# Design review of a nanobody against PilT

The target was a Rickettsiales protein annotated as twitching motility protein PilT, and the sequence used may represent one domain of it.

Target sequence: MKAVFDTNILIDYLSGNLLTYKELKLYKNPQISIITKMEILVGASKDNQEMIREFLDNFTIINLNEEIAEVTVGIRKEHKIKLPDAIIWATAKYSNSLLITRNTKDFPAQAPDIKIPYNI

The site was a mostly helical surface where aromatic and aliphatic side chains lay alongside lysines and short loops. The binder was a nanobody (VHH) of 119 residues.

Starting sequence: EVQLVESGGGLVQPGGSLTLSCAASGSLKLISETAWYRQAPGKKRELVAGINLLGVLGYMDSVKGRFTISRDNAKNSVYLQMNSLRAEDTAVYYCAAWRRTPPDQIEYWGQGTLVTVSS

Folding the sequences together gives this model.
Amino acid sequence: MKAVFDTNILIDYLSGNLLTYKELKLYKNPQISIITKMEILVGASKDNQEMIREFLDNFTIINLNEEIAEVTVGIRKEHKIKLPDAIIWATAKYSNSLLITRNTKDFPAQAPDIKIPYNI
Amino acid sequence: EVQLVESGGGLVQPGGSLTLSCAASGSLKLISETAWYRQAPGKKRELVAGINLLGVLGYMDSVKGRFTISRDNAKNSVYLQMNSLRAEDTAVYYCAAWRRTPPDQIEYWGQGTLVTVSS
């Protein structure tokens, strides 16, 4: 089973949330969108940026491309969610993967390709 | 290759304290994640406390405020200070380490040390 992890799950890990450890262990090749990498690095301090980059190297980072862009447009038209979230979900669809997220506000939790792994 | 050896388990009364130690053969560099797990009789192994690659400490609610995890990189060791012990803390305690963050990592596990909390 393949998974793309949303930014909030990685933030949980970086904050020491042990429930994230369980979820990350379920997947042998965890993936993130380039958008998630950017969001994490924007929040990083100069003191911890190198270690955060090493953490991010454990993920397959999926760059934005024309195929993901087309899927993103479809998502925006159907769901009216913000562009960064639409790109992240489109990345999961492009990769034939579950989207792992805690964002129940913007993503339809009932969608068959979305997983809410735990509640905080 | 990393090998982990736990020590410090034993019999203790409720309300007592123990310190568990985990000595590693091989480097537990700051980029390694470490954790303590426990397995009570008849139960699945459960995560207790952890240190992520940035050194941030995490605890499960059942032990928060009573247990403290720490790491001494110079001694290549991880510790679990257990205070205010209760009967439900009785378990075999395991040290675990990962050279990279989950799930793309090599897992190392100790053989466990038994903690018994009884009057």
């Amino acid at each position: 089973m393949k998974a793309v992890f949303d930014t909030n799950i990685l933030i949980d890990y970086l904050s020491g949330n042990l429930l994230t450890y369980k979820e990350l262990k379920l997947y042998k090749n965890p993936q993130i969108s380039i958008i998630t990498k950017m969001e994490i690095l924007v929040g990083a301090s100069k003191d911890n940026q190198e270690m955060i980059r090493e953490f991010l190297d454990n993920f397959t980072i999926i760059n934005l491309n024309e195929e993901i862009a087309e899927v993103t447009v479809g998502i925006r038209k159907e769901h009216k969610i913000k562009l960064p979230d639409a790109i992240i979900w489109a990345t999961a669809k492009y990769s034939n993967s579950l989207l792992i997220t805690r964002n129940t506000k913007d993503f339809p939790a009932q969608a068959p390709d979305i997983k809410i792994p735990y509640n905080i | 290759e990393v090998q982990l050896v736990e020590s410090g388990g034993g019999l203790v009364q409720p309300g007592g304290s123990l310190t568990l130690s985990c000595a590693a053969s091989g480097s537990l560099k700051l980029i390694s994640e470490t954790a303590w797990y426990r397995q009570a009789p008849g139960k699945k192994r459960e995560l207790v406390a952890g240190i992520n690659l940035l050194g941030v400490l995490g605890y499960m609610d059942s032990v928060k405020g009573r247990f403290t995890i720490s790491r001494d990189n110079a001694k290549n060791s991880v510790y679990l200070q257990m205070n205010s012990l209760r009967a439900e803390d009785t378990a075999v305690y395991y040290c675990a380490a990962w050279r990279r963050t989950p799930p793309d990592q090599i897992e190392y596990w100790g053989q466990g040390t038994l903690v018994t909390v009884s009057s």

All structures and binding changes were computed, not measured in the lab. Numbering is sequential along each chain and follows no antibody scheme.

At the start, the binder's CDR2 loop rested L53 against target Y13, M51 and F55, and L54 against target L14 and M51. Binder N52 hydrogen-bonded to the backbone of target Y13, and E33 in CDR1 also hydrogen-bonded to that residue. Framework residues L47 and M60 met target L18, with M60 also reaching L19, while R100 in CDR3 lay against target N58. Each mutant was built from and compared with the best design so far, called the template.

## CDR2 and the surface around target Y13

Relative to the template, L to Y at position 54 with P to L at position 102 made the predicted interaction far weaker. Binder L54 had lain against target L14 and M51, whereas P102 in CDR3 had no steady partner. The mutant could not be placed reliably on the target. Tyrosine may have been too bulky or polar for this patch, although the loss of the proline could also have mattered.

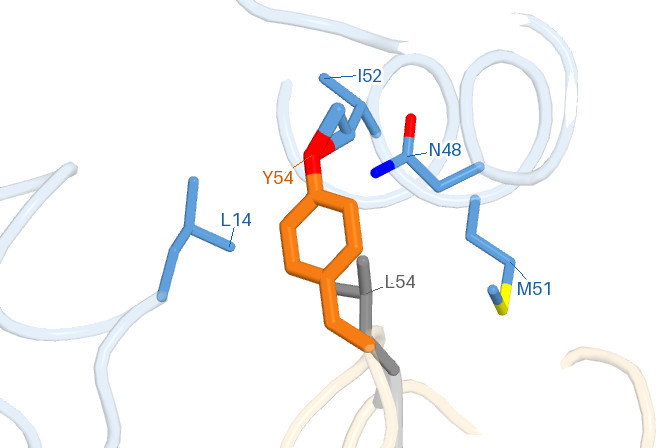
L to Y at position 54 near target L14, N48, M51 and I52, with the old side chain in gray, the new one in orange and target residues in blue. These views use one predicted model apiece and draw its polar contacts as dashes; a bond that most other predictions lack is treated as absent in the text.

When the binder took on L to V at position 53 and G to S at position 58, both in CDR2, its modelled engagement was impaired. Valine kept the contact with target F55 and made a backbone hydrogen bond to Y13, but lost leucine's packing against Y13 and M51. Where glycine had only grazed target G16 and L18, serine pressed against both and hydrogen-bonded to the G16 backbone. Binder M60 lost target L18, while W98 and Q105 in CDR3 gained target Y21 and K25, respectively. The added contacts apparently did not repay the lost hydrophobic packing.

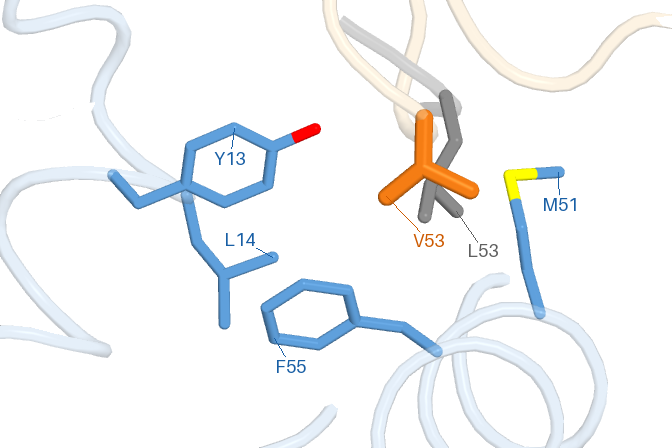
L to V at position 53, with target Y13, L14, M51 and F55.

L to V at position 53 and G to I at position 58, when placed in the template, shifted predicted binding very unfavorably. No dependable binding mode emerged. This mutant differed from the previous one only at position 58, which suggested that a branched hydrophobic side chain was harder to fit beside target G16 and L18 than a small serine.

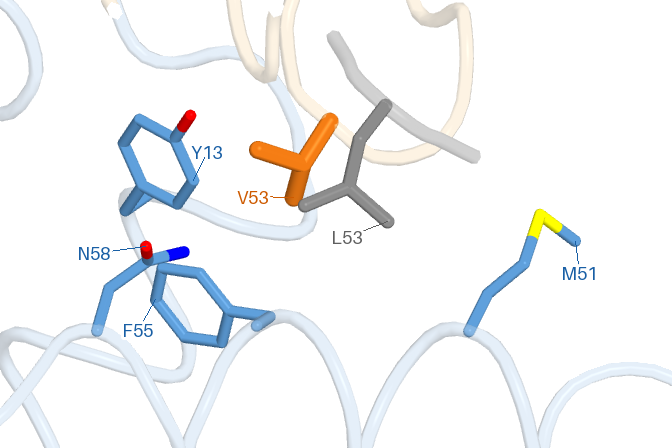
L to V at position 53, with target Y13, M51, F55 and N58.

L to H at position 54 was examined with E to K at position 107, and computed binding was greatly diminished. The binder's placement became uncertain. Histidine offered a polar ring where leucine had met target L14 and M51, plausibly a poor match. Binder E107 in CDR3 had no steady contact, but reversing its charge near a site containing lysines may also have carried a cost.

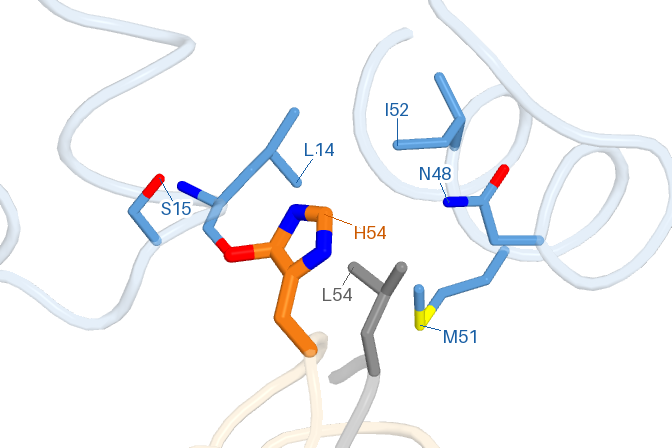
L to H at position 54 among target L14, S15, N48, M51 and I52.

Much weaker binding was computed for N to I at position 52 with T to V at position 101. The model found no convincing complex. Isoleucine lacks the side-chain amide with which binder N52 could bond to the backbone of target Y13. Since T101 in CDR3 had no consistent contact, position 52 was the likelier cause, though the pair did not isolate it.

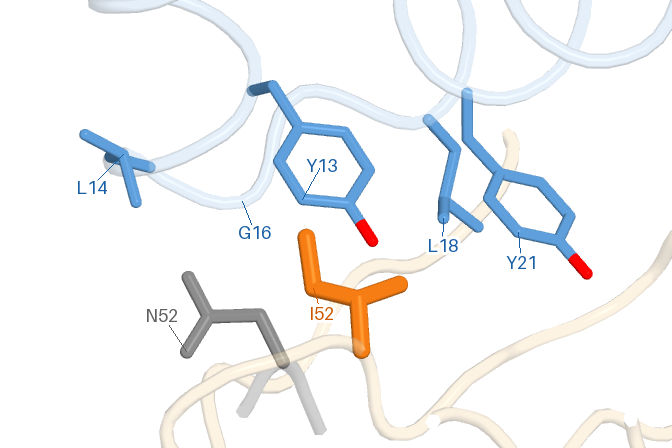
N to I at position 52, with target Y13, L14, G16, L18 and Y21.

Compared with the template, G to E at position 58 made the modelled interaction far weaker. This mutation alone was enough to leave the binder without a reliable placement. Glycine had only brushed target G16 and L18, so its value probably lay in its small size or its backbone freedom. Glutamate brought both bulk and charge to that close approach.

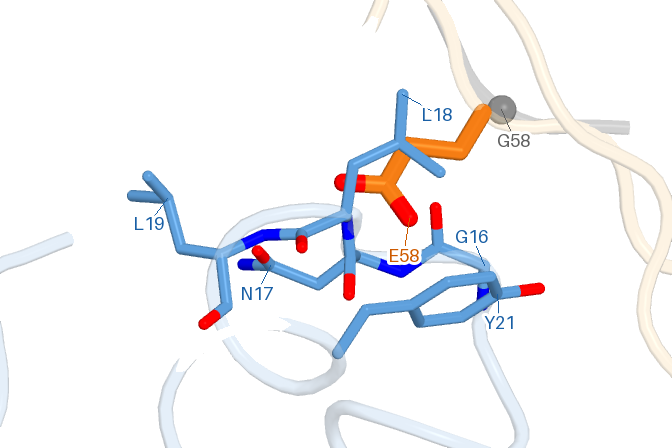
G to E at position 58, with the mutant laid onto the template's pose near target G16, N17, L18, L19 and Y21.

With N to I at position 52 and P to Y at position 103, the binder's engagement was expected to be severely impaired. Its position on the target was again unresolved. Binder P103 in CDR3 had made only glancing contact with target K28. Isoleucine at position 52 had now fared badly with two different partners, strengthening the inference that the asparagine mattered.

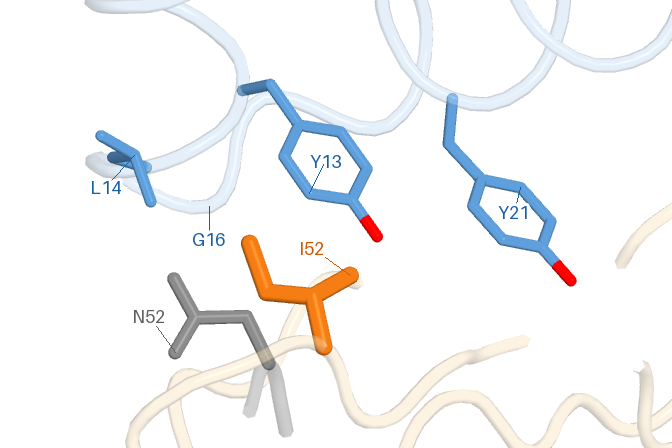
N to I at position 52 beside target Y13, L14, G16 and Y21.

Introducing G to M at position 58 and Y to W at position 59 shifted computed binding sharply for the worse. Both CDR2 residues had lightly touched target L18, and the mutant gave no trustworthy contacts to compare. Enlarging two neighbors may have crowded this edge of the interface, consistent with the earlier mutants at position 58. The tryptophan's own effect remained unknown.

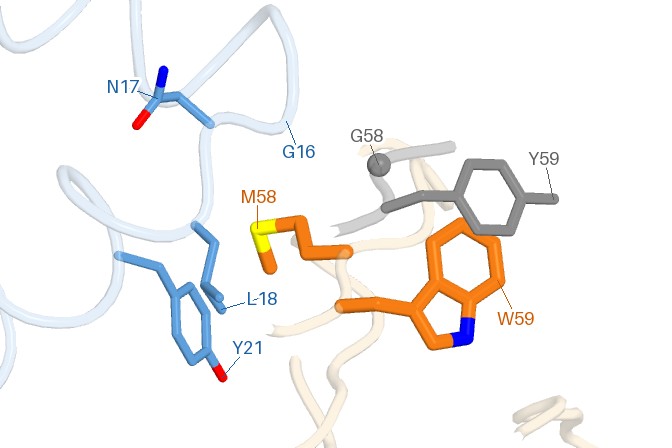
G to M at position 58 and Y to W at position 59, with target G16, N17, L18 and Y21.

L to M at position 53 was examined with L to D at position 54, and predicted binding was greatly diminished. The model did not settle on a bound arrangement. The two leucines had covered target Y13, L14, M51 and F55. Methionine preserved their hydrophobic character, so the more suspect mutation was the aspartate, whose charge would be costly to bury against L14 and M51.

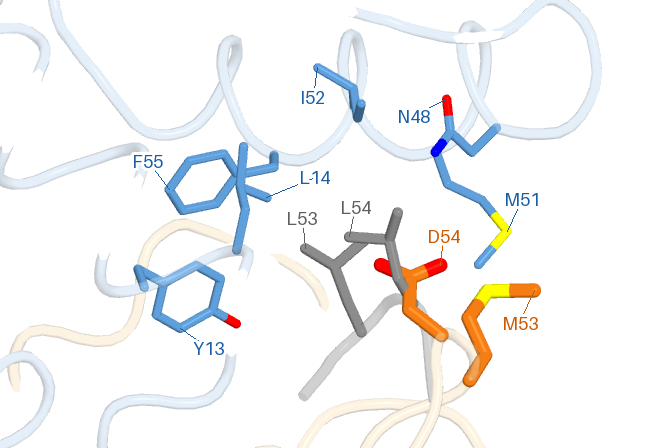
L to M at position 53 and L to D at position 54, laid onto the template's pose near target Y13, L14, M51 and F55.

Essentially unaltered binding was computed for L to F at position 53 with T to H at position 101. Phenylalanine retained target Y13, M51 and F55 and added L14 and I52, while histidine reached target F55 from a previously unengaged position. Binder V56 gained target S15, but binder N52 and R100 lost their packing against target Y13 and N58, respectively. Gains and losses may have cancelled, and the template stayed as it was.

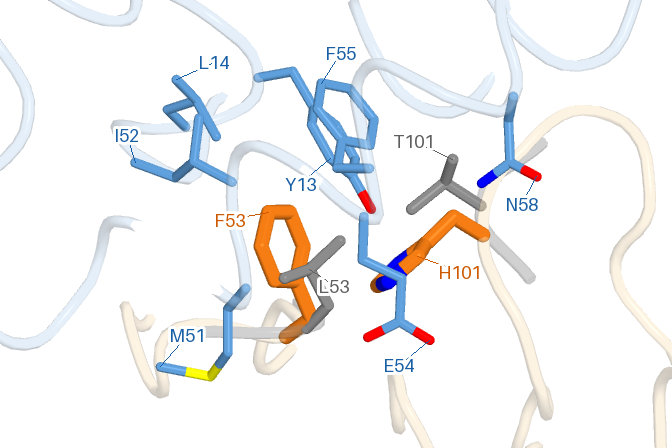
L to F at position 53 and T to H at position 101, with target Y13, L14, M51, I52, F55 and N58.

Relative to the template, N to S at position 52 with Y to F at position 59 made the predicted interaction much weaker. The mutant had no well-defined placement. Serine can form hydrogen bonds, but it may have been too short to reach the backbone of target Y13 as asparagine had. An effect of removing the hydroxyl from binder Y59, near target L18, could not be excluded.

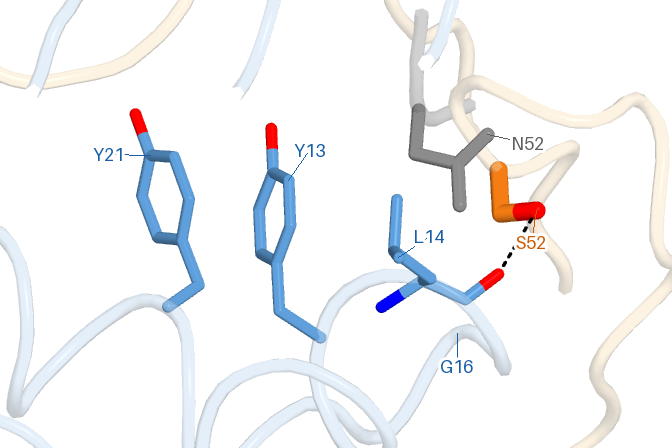
N to S at position 52, with target Y13, L14, G16 and Y21.

## CDR3 and the edges of the site

When the binder took on P to T at position 103, its modelled engagement was greatly enhanced, and this mutant became the template. Proline had skimmed target K28, and threonine only skimmed K28 and N29, so the contacts did not explain the size of the gain. Removing the proline ring may have let CDR3 adopt a more suitable shape.

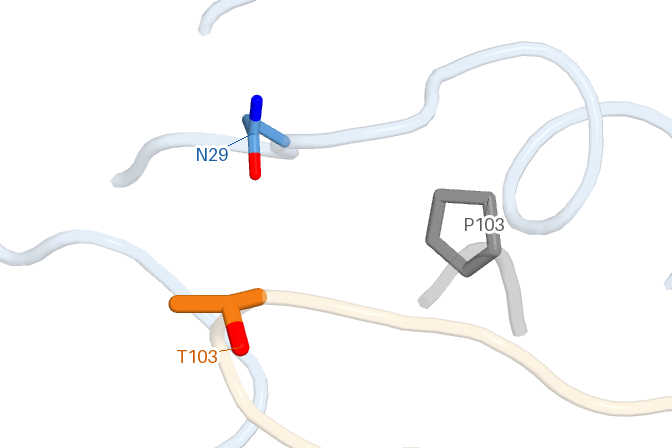
P to T at position 103 near target N29, with the old binder laid onto the new pose.

R to I at position 100, when placed in this template, shifted predicted binding unfavorably. Isoleucine lay against target N58 as arginine had, but a backbone hydrogen bond that the template made from binder L53 to target Y13 disappeared. The local contacts gave no clear reason. A long, flexible, polar side chain may have suited this edge better than a branched hydrophobic one.

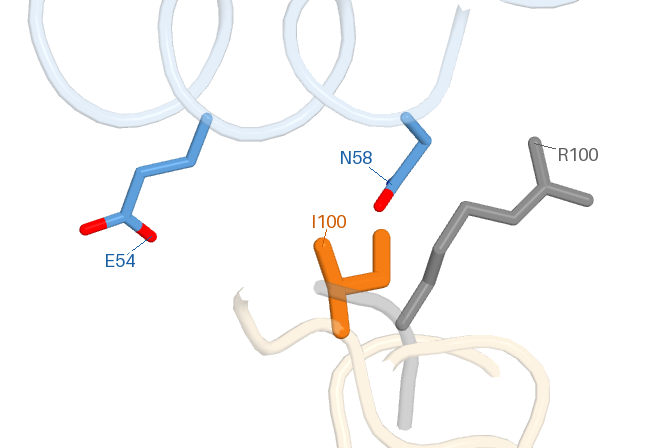
R to I at position 100 near target E54 and N58, with the old binder laid onto the new pose.

G to L at position 58 was examined with P to K at position 102, and computed binding was greatly diminished. Both original residues had made only light contact. Leucine now pressed against target G16, L18 and Y21, and lysine against target D57. Binder L47, N52 and L53 also gained packing partners. However, binder N52 lost a hydrogen bond to the backbone of target L14, and binder L54 and V56 lost target I52 and G16, respectively. The pattern suggested that bulk at position 58 had displaced CDR2, though the lysine may have contributed.

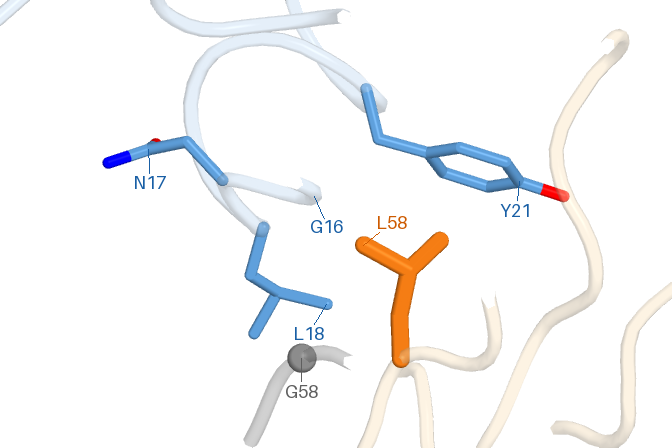
G to L at position 58, with target G16, N17, L18 and Y21.

## The CDR loops over target Y13, Y21 and F55

Tighter binding was computed for L to F at position 53 with L to T at position 57, and both mutations entered the template. Position 53 gave up its backbone hydrogen bond to target Y13, but the ring added L14 and I52 to leucine's contacts with Y13, M51 and F55. Binder position 57 only grazed target G16 before and after. Elsewhere, binder A35 met target Y21, the backbone of binder I51 hydrogen-bonded to that tyrosine, and binder V56 reached target S15. Broader hydrophobic coverage was a plausible explanation, but this pair alone could not assign the credit.

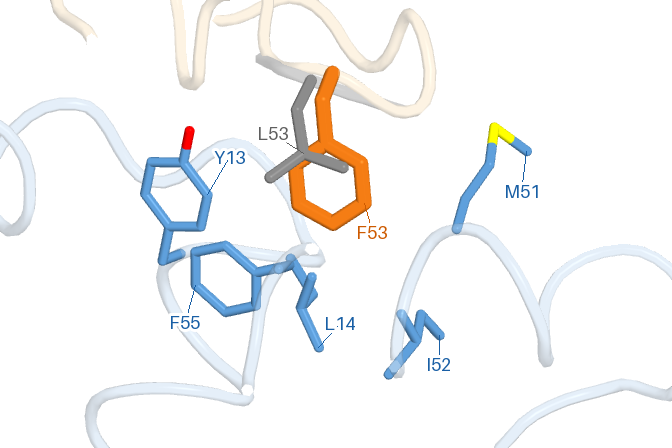
L to F at position 53 among target Y13, L14, M51, I52 and F55.

Against the updated template, G to Y at position 58 with W to Y at position 98 made the modelled interaction far weaker. No credible placement was obtained. Binder W98 in CDR3 had rested against target K25, and a smaller ring may have covered it less well. Tyrosine at position 58 also put bulk beside target G16 and L18, where every replacement of the binder's glycine had accompanied a loss.

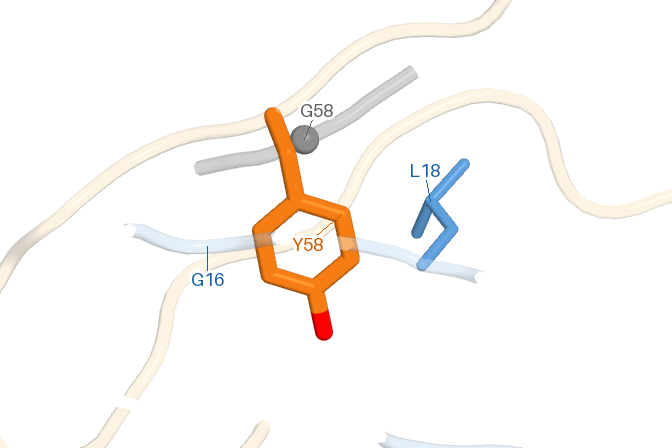
G to Y at position 58 beside target G16 and L18.

With F to L at position 53, the binder's engagement was predicted to be impaired. Leucine retained target M51 and F55 but lost Y13, L14 and I52. Binder A35 and I51 lost their contacts with target Y21, and binder Q105 lost its hydrogen bond to the backbone of target K25. Because binder T57 stayed in place, this reversal isolated a benefit of phenylalanine in this template, probably from filling the hydrophobic patch more completely.

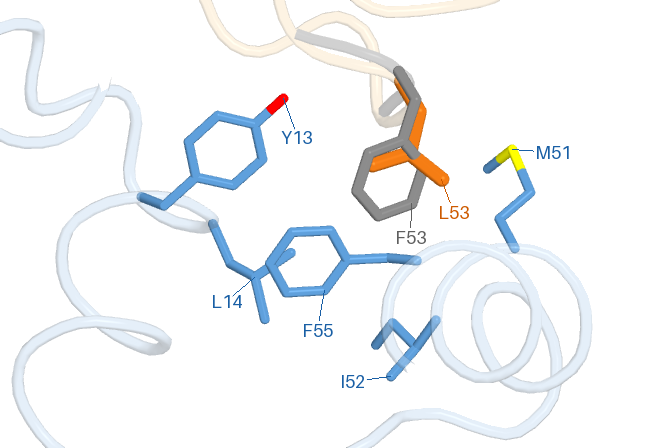
F to L at position 53, with target Y13, L14, M51, I52 and F55.

S to L at position 32 and T to I at position 34, when placed in the template, shifted computed binding favorably, and both CDR1 mutations were kept. Serine had scarcely reached target Y13, whereas leucine made a backbone hydrogen bond to it and lay against target F55. Position 34 had no steady target contact in either form, so any effect there was probably indirect. Binder Y37 gained a hydrogen bond to target Y21 as binder I51 lost its own, and binder L47 and W98 gained target K22 and Y13, respectively. The leucine may have extended the hydrophobic contact surface, but the two mutations were not separated.

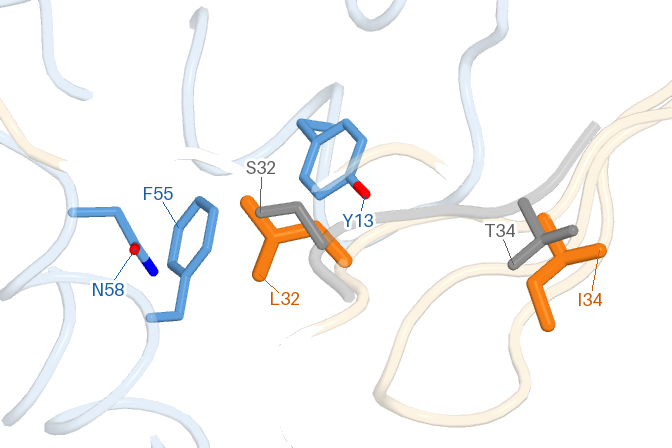
S to L at position 32 and T to I at position 34, with target Y13, F55 and N58.

## The whole interface

That last mutant was the best design overall, with a confidently modelled interface and predicted binding far better than at the start. It carried S to L at position 32, T to I at position 34, L to F at position 53, L to T at position 57 and P to T at position 103.

Final sequence: EVQLVESGGGLVQPGGSLTLSCAASGSLKLILEIAWYRQAPGKKRELVAGINFLGVTGYMDSVKGRFTISRDNAKNSVYLQMNSLRAEDTAVYYCAAWRRTPTDQIEYWGQGTLVTVSS

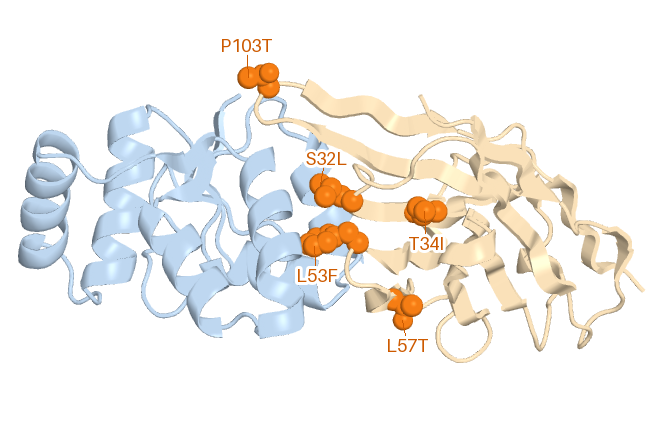
The final complex, with the target in pale blue, the binder in pale orange and side chains that differ from the start as orange spheres.

The predictions favored hydrophobic coverage of target Y13, L14, M51, I52 and F55, supplied by an aromatic F at binder position 53 and leucines at positions 54 and 32. Beside these, they favored keeping the amide of binder N52, which bonded to the backbone of target Y13 and L14. Binder E33 also hydrogen-bonded to Y13 but was never varied.

Around target Y21 and K25, the favored design used packing from binder A35, L47 and W98, hydrogen bonds from binder Y37 and Q105, and a salt bridge from binder E107 to K25. None of these was tested alone. In CDR3, single mutations supported threonine over proline at position 103 and arginine over isoleucine at position 100, where the arginine finally bonded to the backbone of target Y27 and K28.

The predictions consistently favored glycine at binder position 58, especially over large or charged residues. On the less certain evidence of paired mutations, they also disfavored I or S at position 52, V at position 53, and Y, H or D at position 54.